Scientist: What surface of the target, an ASCH domain-containing protein, does this antibody Fv cover?

The target is: MIHELKLQPAPFNAITAGTKGIECRLYDEKRQQIQLGDTLIFKRNPELEQTISAEVIGLLRYPTFSALFADFSPQMFGGESVEALEKLIYSFYSKEDEAKFGVLGIRIRLVD

The starting binder is: VH: QITLKESGPTLVKPTQTLTLTCTFSGFSPTLKHKIFSWIRQPPGKALEWLASILDKGPSQYNPSLKSRLTVTKDTSKNQVVLTMTNMDPVDTATYYCARTIFDVFHYWGQGTLVTVSS VL: DIQMTQSPSSLSTSVGDRVTITCRASQDINDDLAWYQQKPGKAPKLLIYDATTLQSGVASRFSGSGSGTDFTFTISSLQPEDVATYFCQQSYRGIFTFGQGTKLEIK

Predicted starting complex, target first:
């Protein structure tokens, strides 16, 4: 299956540079459809004109973003620190939605 | 200006294979990873999505029709090709190709009517 | 498979009237819903996506609302050029299904 995802410039650039290997989202019903081997198309906010294609090679379930960020280096998510990652991620997601849905870490491999 | 145009036969006999071509133009040379879809509409009935294809990646098919459908691309000709096997009179429809962005069909071709009859 | 049920099937009303069309999804589809206009003999035209977002170049008399299972499409003041069939499309779970359409006519 093909999934289109919007991404902020910093994490987008980190995927292009080959340093970000995990994308994280709420495990809402839309994200529950992502399976191993699916294709992700990342589109760079705000213009959505720059794109990256990636293959899903891992699916990681966590109760919180903080729990996910604790298990990997911050660079794997495209961030400088856990604190910076948390500040960014909670600007998009509420703690209530995090508790309701949980978190999905999506391990990716660039497809060229 | 983005354009899409469907072409192919207008009459097909039962059991034959339908091949339709969508020719597209007007996209920025720098725009990567475009998704095109095939949708059909039987006369007086609802639209039905058939398949989608990423221009540098995989195809995706309506599960109810997957065994009969193949979508391919010819990037040298700016074309997407639909093949549908074992045509039946119930497959009589107008066939559209469309540009798909975030699972929404933003640009449509004019459509081509395909009649399946003996 | 997610079924989309539109109502009414057809509607006849006067220029200047407010028009309301509904779509009901067989399950929660969040806001993954689009509305299209199709004039006789023409391809569909996108009007609204993400349930409420007006496509660029579409007149402001068109609007959409709802989330989950119940969605509404509104024309605030019907114009003669609005004679068409209108239908919704869901995109939840990567399978696209369409409503059967609502034929809008002017009295």
């Amino acid at each position: 299956m093909i999934h289109e995802l919007k991404l902020q410039p910093a994490p987008f650039n980190a995927i292009t540079a080959g340093t970000k290997g995990i994308e994280c989202r709420l495990y809402d019903e839309k994200r529950q459809q992502i399976q191993l081997g699916d294709t992700l198309i990342f589109k760079r906010n705000p213009e959505l004109e720059q794109t990256i294609s990636a293959e899903v090679i891992g699916l990681l379930r966590y109760p919180t973003f903080s729990a996910l960020f604790a298990d990997f280096s911050p660079q794997m998510f495209g961030g400088e620190s856990v604190e910076a990652l948390e500040k960014l991620i909670y600007s998009f997601y509420s703690k209530e939605d995090e508790a309701k849905f949980g978190v999905l870490g999506i391990r990716i491999r660039l497809v060229d | 200006q983005i354009t899409l145009k469907e072409s192919g036969p207008t009459l097909v006999k039962p059991t034959q294979t339908l091949t339709l071509t969508c020719t597209f133009s007007g996209f920025s040379p720098t725009l990567k990873h475009k998704i095109f879809s095939w949708i059909r509409q039987p006369p007086g009935k609802a639209l039905e999505w058939l398949a989608s294809i990423l221009d540098k990646g995989p195809s995706q098919y309506n599960p109810s029709l997957k065994s009969r459908l193949t979508v391919t691309k010819d990037t040298s000709k700016n074309q997407v090709v639909l093949t549908m096997t074992n045509m039946d009179p119930v497959d009589t429809a107008t066939y559209y190709c469309a540009r798909t962005i975030f699972d929404v069909f933003h640009y449509w071709g004019q459509g081509t009517l395909v009649t399946v009859s003996s | 498979d997610i079924q989309m049920t539109q109502s009414p099937s057809s509607l006849s009303t006067s220029v200047g009237d407010r028009v309301t069309i509904t779509c009901r999804a067989s399950q929660d589809i969040n806001d993954d819903l689009a509305w299209y206009q199709q004039k006789p003999g023409k391809a569909p035209k996108l009007l609204i996506y993400d349930a409420t977002t007006l496509q660029s170049g579409v007149a402001s008399r068109f609007s959409g609302s709802g989330s989950g299972t119940d969605f509404t499409f509104t024309i605030s003041s019907l114009q003669p050029e609005d004679v068409a069939t209108y239908f919704c499309q869901q995109s939840y779970r990567g399978i696209f299904t369409f409503g059967q359409g609502t034929k809008l006519e002017i009295k």

Colleague: It covers the N-terminus, strands carrying Ile2, Glu4, Ile41 and Thr51, and a helical patch of Glu29, Lys30 and Gln33. All structures and binding outcomes here are computed predictions, not measurements. Binder residues take H: or L: for the heavy or light chain, and target residues have no prefix. Numbering is sequential along each chain.

Scientist: Tell me plainly whether H:p.Pro58Leu + H:p.Asp103Arg helps or harms binding.

Colleague: It harms predicted binding, so the starting design remains the reference, our best so far and the base for each variant. H:Pro58 rests against Ile2 and Thr39, while H:Asp103 lies near the similarly charged Glu4. Reversing that charge looks attractive, but the variant has no reliable pose to show what goes amiss.

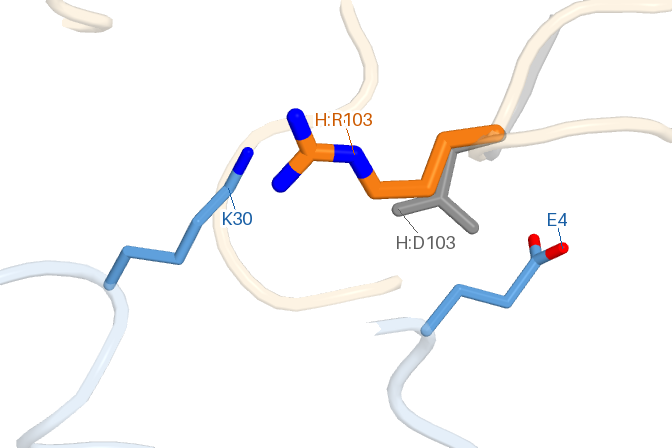
H:p.Asp103Arg is overlaid on the reference pose near Glu4 and Lys30, with the old side chain gray, the new one orange and target residues blue. Only one of the repeated predictions is pictured each time, with dashes for its possible hydrogen bonds; the discussion ignores those that don't recur across predictions.

Scientist: Would you expect L:p.Gly94Arg to destabilise the complex?

Colleague: No, it is predicted to stabilise it, and this becomes the reference. The glycine in CDR-L3 only grazes Met1 and Gln33. Arginine lies against Met1 and hydrogen-bonds to His3, while its backbone bonds to Gln33. A long polar side chain probably makes use of surface that glycine cannot reach.

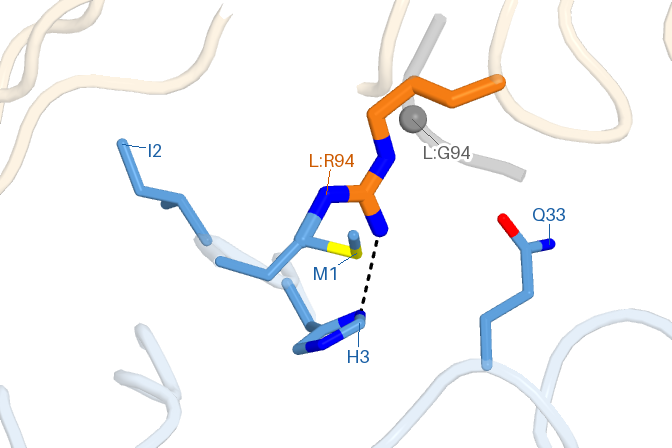
L:p.Gly94Arg is shown with Met1, Ile2, His3 and Gln33.

Scientist: Does H:p.Ile53Phe + L:p.Arg94Gly bind more tightly than the reference?

Colleague: No; predicted binding is far weaker, and the binder cannot be placed with confidence. The variant removes the arginine that reaches Met1 and His3, and enlarges H:Ile53, which only brushes Ile2. The starting design docks with that same glycine, so phenylalanine may add trouble of its own.

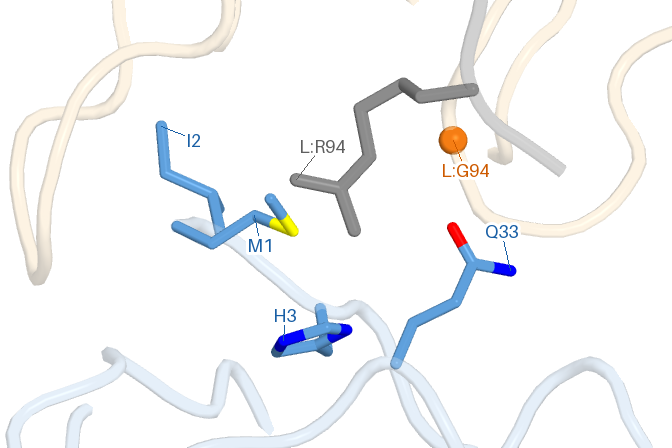
L:p.Arg94Gly is overlaid on the reference pose beside Met1, His3 and Gln33.

Scientist: Should H:p.Ile35Leu go into affinity maturation?

Colleague: It is optional; predicted binding seems unaffected, and the reference keeps isoleucine. That CDR-H1 residue sits against Ile2 and Glu4, which leucine hardly reaches. Gains nearby may compensate: H:Leu31 meets Glu49, and the H:Lys32 backbone bonds to Thr51.

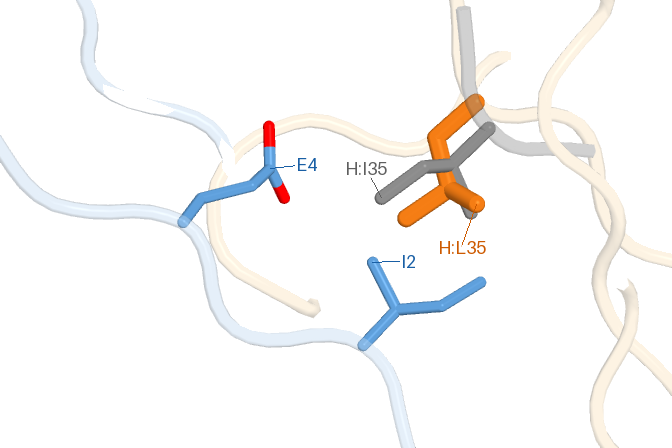
H:p.Ile35Leu is shown with Ile2 and Glu4.

Scientist: Describe how H:p.Leu54Trp binds compared with the reference.

Colleague: It is predicted to bind far more weakly. H:Leu54 in CDR-H2 makes a hydrophobic contact with Ile41, and no dependable pose emerges with tryptophan. I infer that the large indole does not fit against this strand.

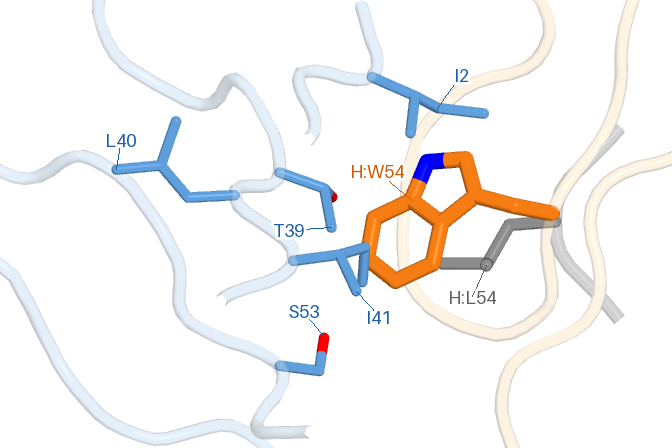
H:p.Leu54Trp is overlaid on the reference pose near Ile2, Thr39, Ile41 and Ser53.

Scientist: Does H:p.His33Thr + H:p.Gln60Trp + H:p.Ile101Arg + L:p.Arg94Val help or harm?

Colleague: It harms predicted binding severely. In the reference, H:His33 lies across Ile41, Thr51, Ile52 and Ser53 and hydrogen-bonds to Thr51. H:Gln60 bonds to the Ile2 backbone and L:Arg94 to His3, while H:Ile101 skims Glu4 and Lys43. With all of these replaced and the new arrangement uncertain, no single edit can take the blame.

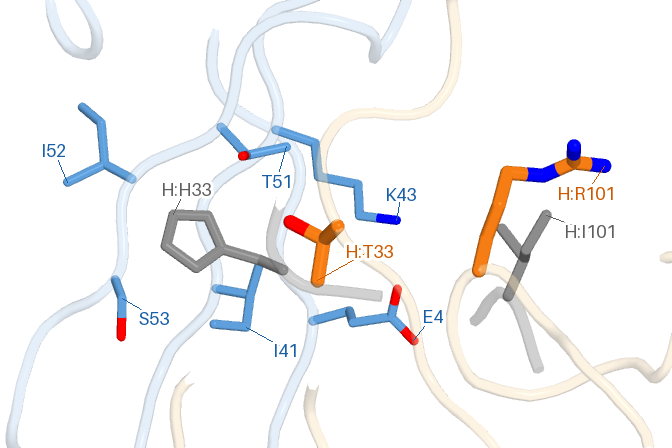
H:p.His33Thr + H:p.Ile101Arg is overlaid on the reference pose near Glu4, Ile41, Lys43 and Thr51.

Scientist: Would you expect H:p.Pro58Tyr to destabilise the complex?

Colleague: Yes, the prediction is a large destabilisation. Proline fits against Ile2 and Thr39, whereas the tyrosine variant finds no convincing placement. The aromatic ring may be too bulky, or the loop may miss proline's rigidity.

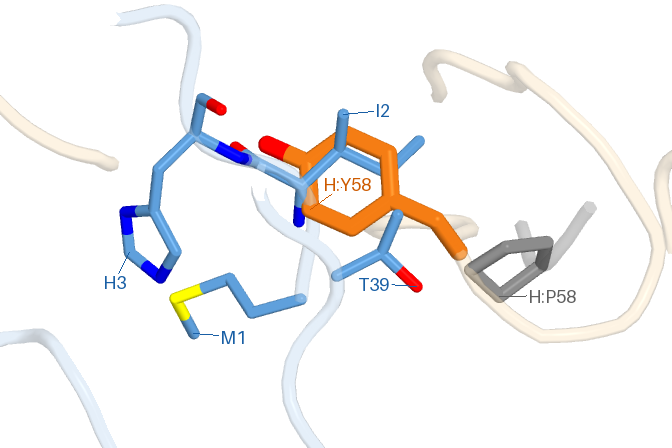
H:p.Pro58Tyr is overlaid on the reference pose beside Met1, Ile2, His3 and Thr39.

Scientist: Does H:p.Leu31Asn + H:p.His33Gln + H:p.Asp103Asn + L:p.Arg93Gln bind more tightly than the reference?

Colleague: No; modelled binding is much weaker, with no trustworthy pose. The variant removes the negative charge near Glu4, but also the histidine ring on the strands and the salt bridge from L:Arg93 to Glu29. H:Leu31 has only a glancing contact with Glu49 to lose. The histidine is a plausible suspect, though its edit is not isolated.

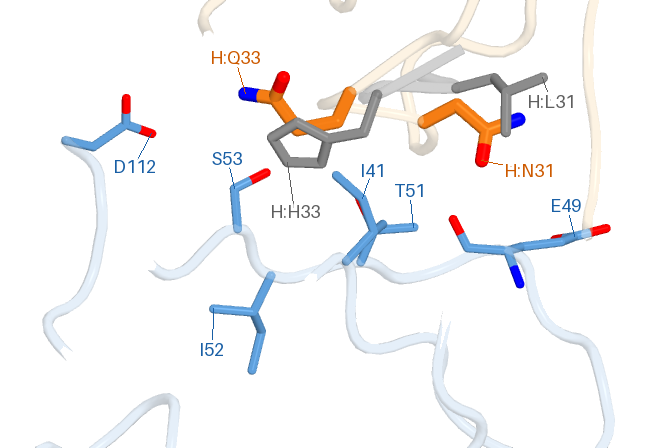
H:p.His33Gln + H:p.Leu31Asn is shown with Ile41, Glu49, Thr51, Ile52 and Ser53.

Scientist: Should H:p.Gln60Asp + L:p.Arg93Ser go into affinity maturation?

Colleague: Yes; it boosts predicted binding, and both edits enter the reference. H:Asp60 keeps glutamine's packing against Met1 and Ile2 and its bond to the Ile2 backbone, and also bonds to the Met1 backbone. A carboxylate may suit the backbone NH groups at the start of the chain. L:Ser93 gives up the Glu29 salt bridge and scarcely meets Gln33, so that bridge appears dispensable, though either edit could be responsible for the gain.

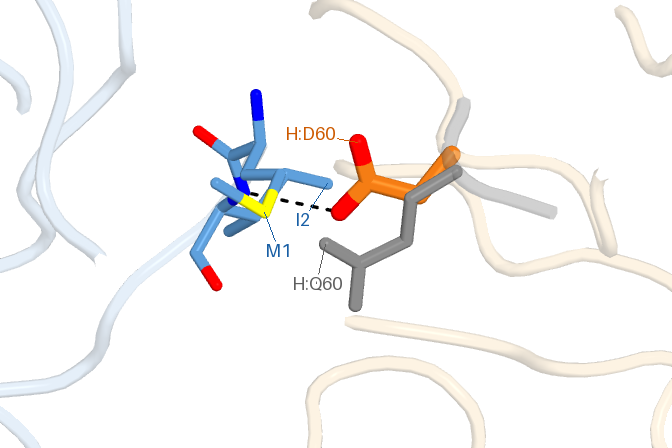
H:p.Gln60Asp is shown with Met1 and Ile2.

Scientist: Describe how H:p.Phe102Tyr binds compared with the reference.

Colleague: It binds far more weakly in the prediction. H:Phe102 in CDR-H3 nestles among Glu4, Leu5, Lys6 and Lys43, and its backbone bonds to Glu4. Tyrosine adds only a hydroxyl, yet the docking becomes uncertain. The site probably accommodates a plain nonpolar ring, with no room or partner for that group.

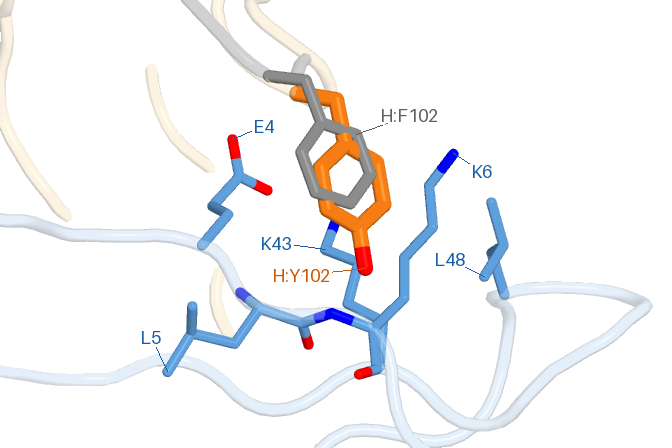
H:p.Phe102Tyr is shown with Glu4, Leu5, Lys6, Lys43 and Leu48.

Scientist: Tell me plainly whether L:p.Ser93Ile helps or harms.

Colleague: It helps predicted binding greatly, and the reference takes it on. Where serine just grazes Gln33, isoleucine packs against Glu29, Lys30 and Gln33. These helix residues have polar tips but hydrocarbon stems, which a branched nonpolar side chain can cover. That seems to outweigh losses elsewhere, including backbone hydrogen bonds from H:Lys32 to Thr51 and from L:Tyr92 to Gln33.

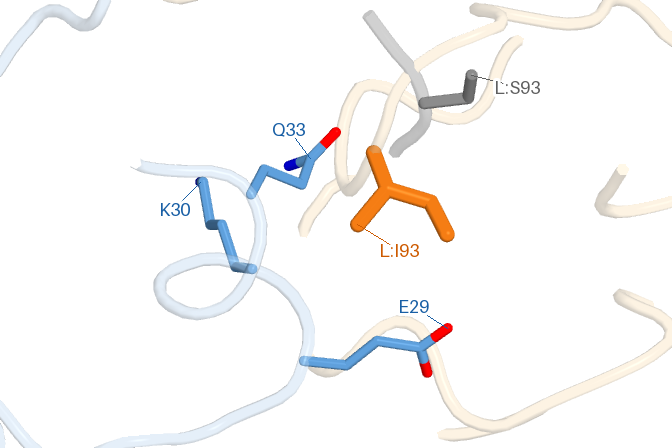
L:p.Ser93Ile is shown with Glu29, Lys30 and Gln33.

Scientist: Would you expect H:p.Ile101Arg + L:p.Ser91Gln + L:p.Tyr92Gln + L:p.Arg94Gln to destabilise the complex?

Colleague: Yes, the modelled complex is less stable. H:Arg101 brings positive charge near Lys43, L:Gln92 lacks tyrosine's packing against Lys30, and Glu29 loses its contacts with L:Gln27 and L:Ile93. L:Gln94 preserves arginine's contacts. Lys30 gains a bond to the L:Gln91 backbone and a salt bridge to H:Asp103, but these apparently cannot offset the repulsion and lost packing.

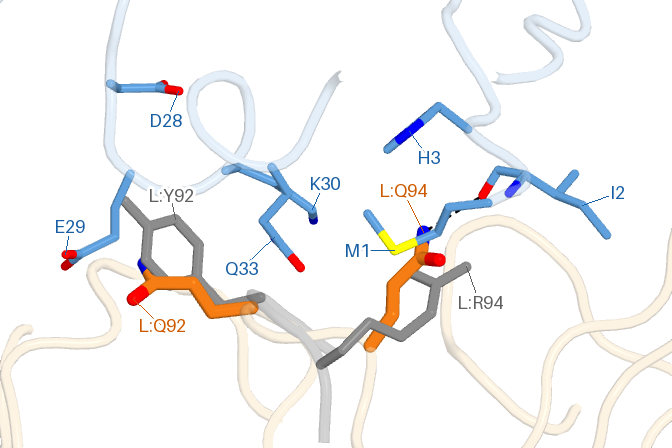
L:p.Arg94Gln + L:p.Tyr92Gln is shown with Met1, Ile2, Glu29, Lys30 and Gln33.

Scientist: Does H:p.Asp60Trp bind more tightly than the reference?

Colleague: No; computed binding is far weaker. Aspartate tucks against Met1 and Ile2 and bonds to the Ile2 backbone, while tryptophan leaves the pose unresolved. Both aspartate and the earlier glutamine offer an oxygen to accept a hydrogen bond. Tryptophan's side chain has none and probably crowds the terminus.

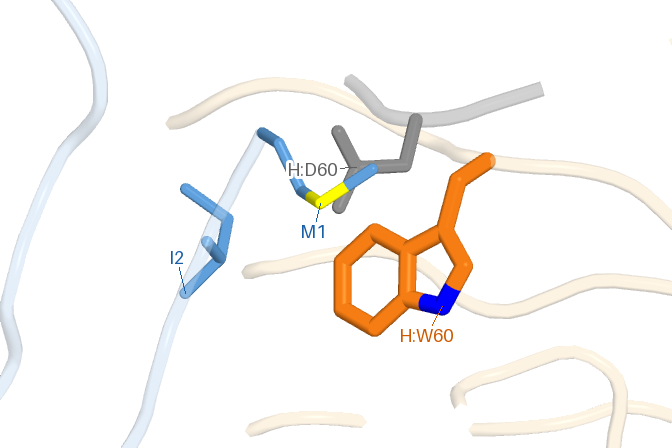
H:p.Asp60Trp is shown with Met1 and Ile2.

Scientist: Should H:p.Pro58Lys + H:p.Ser59Ala + L:p.Arg94Gln + L:p.Phe96Leu go into affinity maturation?

Colleague: Yes; it is predicted to boost binding, and the whole set joins the reference. H:Lys58 trades proline's packing for light contact with Ile2, Thr39, Ser53 and Val111, and H:Ala59 now brushes Ile2. L:Gln94 keeps the Met1 packing and the backbone bond to Gln33, but drops arginine's bond to Ile2. Neither L:Phe96 nor L:Leu96 steadily touches the target. These contacts do not explain the gain.

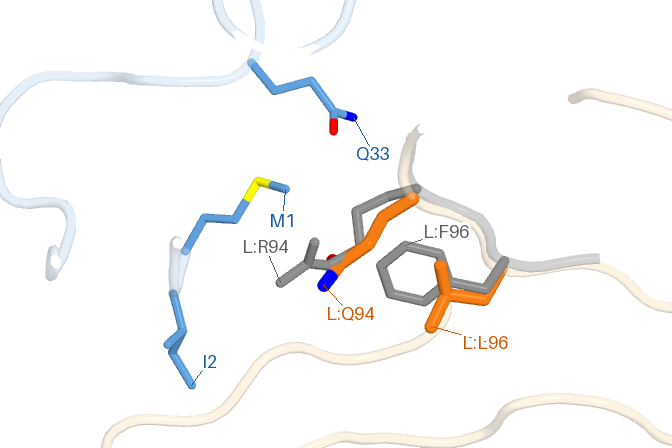
L:p.Arg94Gln + L:p.Phe96Leu is shown with Met1, Ile2 and Gln33.

Scientist: Describe how H:p.Ile53Arg + H:p.Phe102His binds compared with the reference.

Colleague: It is expected to bind much more weakly. H:Arg53, like isoleucine, hardly touches Ile2. H:His102 retains the backbone bond and the packing against Glu4, Lys6 and Lys43, but loses Leu5. A smaller, more polar ring may fill the site poorly, although arginine could also disturb the binder's own loop.

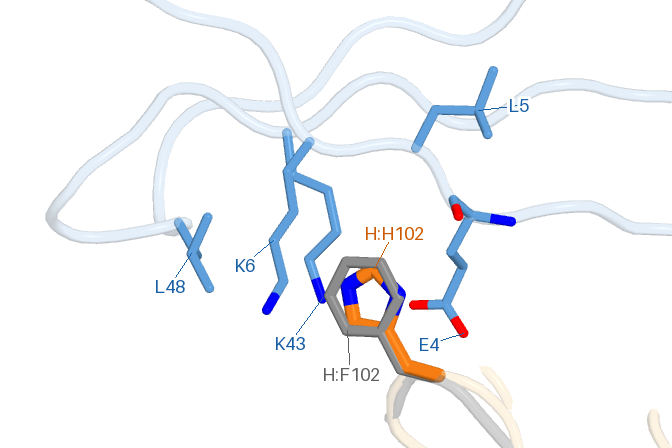
H:p.Phe102His is shown with Glu4, Leu5, Lys6, Lys43 and Leu48.

Scientist: Does H:p.Phe102Pro + L:p.Ile93Trp help or harm?

Colleague: It does great harm to predicted binding, and no credible pose remains. Proline has neither the aromatic ring that sits among Leu5, Lys6 and Lys43 nor a backbone NH to offer Glu4. Tryptophan may overfill isoleucine's place against Glu29, Lys30 and Gln33. Either edit could account for the loss.

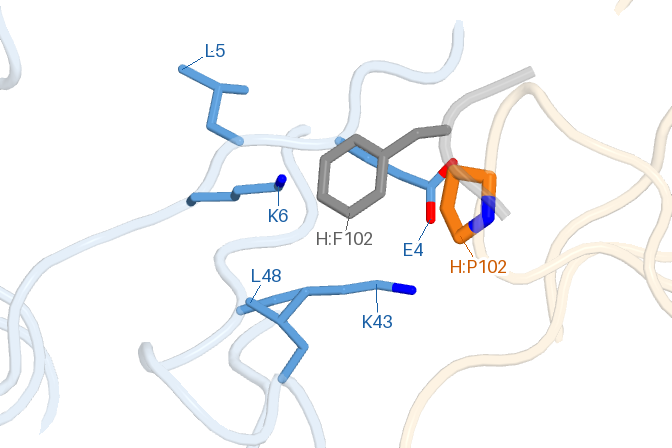
H:p.Phe102Pro is overlaid on the reference pose near Glu4, Leu5, Lys6 and Lys43.

Scientist: Would you expect H:p.Ile101Gln to destabilise the complex?

Colleague: No, predicted stability stays about the same, so the reference is unchanged. Isoleucine skims Glu4 and Lys43, and glutamine skims only Glu4, suggesting a peripheral position. H:Lys58 gains hydrogen bonds to Thr39 and the Gly37 backbone, without evident benefit.

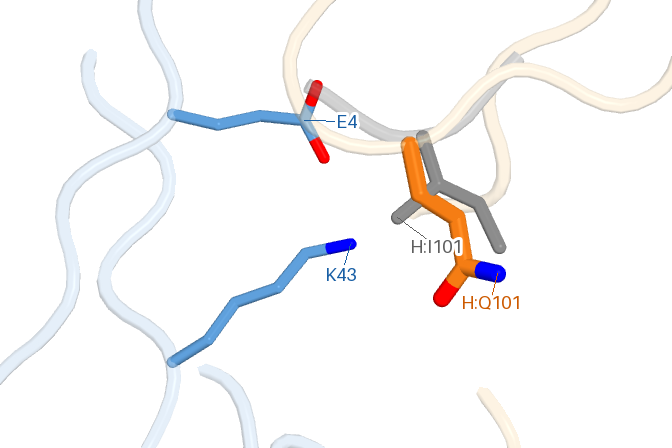
H:p.Ile101Gln is shown with Glu4 and Lys43.

Scientist: Which design is best overall?

Colleague: The current reference, which is predicted to bind far better than the start and has a confidently modelled interface. Its net edits are H:p.Pro58Lys + H:p.Ser59Ala + H:p.Gln60Asp + L:p.Arg93Ile + L:p.Gly94Gln + L:p.Phe96Leu.

Its sequence is: VH: QITLKESGPTLVKPTQTLTLTCTFSGFSPTLKHKIFSWIRQPPGKALEWLASILDKGKADYNPSLKSRLTVTKDTSKNQVVLTMTNMDPVDTATYYCARTIFDVFHYWGQGTLVTVSS VL: DIQMTQSPSSLSTSVGDRVTITCRASQDINDDLAWYQQKPGKAPKLLIYDATTLQSGVASRFSGSGSGTDFTFTISSLQPEDVATYFCQQSYIQILTFGQGTKLEIK

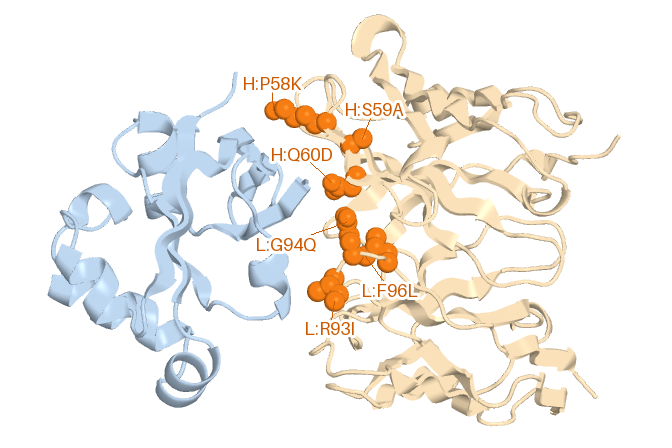
The whole final complex is shown with the target pale blue, the binder pale orange and side chains that differ from the start as orange spheres.

Scientist: What does this target want from a binder?

Colleague: On the strands, the predictions favor closely fitted side chains: the nonpolar ring of H:Phe102 among Glu4, Leu5, Lys6 and Lys43, the aliphatic H:Leu54 against Ile2 and Ile41, and H:His33 both packing and bonding at Thr51. At the N-terminus, they favor a compact hydrogen-bond acceptor such as H:Asp60, with a long polar residue, L:Gln94 or L:Arg94, against Met1. On the helix, they favor hydrophobic cover from L:Ile93, alongside L:Tyr92 and the salt bridge from L:Asp32 to Lys30.

They argue against bulky aromatics replacing H:Leu54, H:Pro58 or H:Asp60, against even an added hydroxyl on H:Phe102 and, less certainly, against more positive charge near Lys43. Charged as this surface is, the modelled gain from L:Ile93 suggests that covering the stems of its side chains can be worth more than pairing with their charges.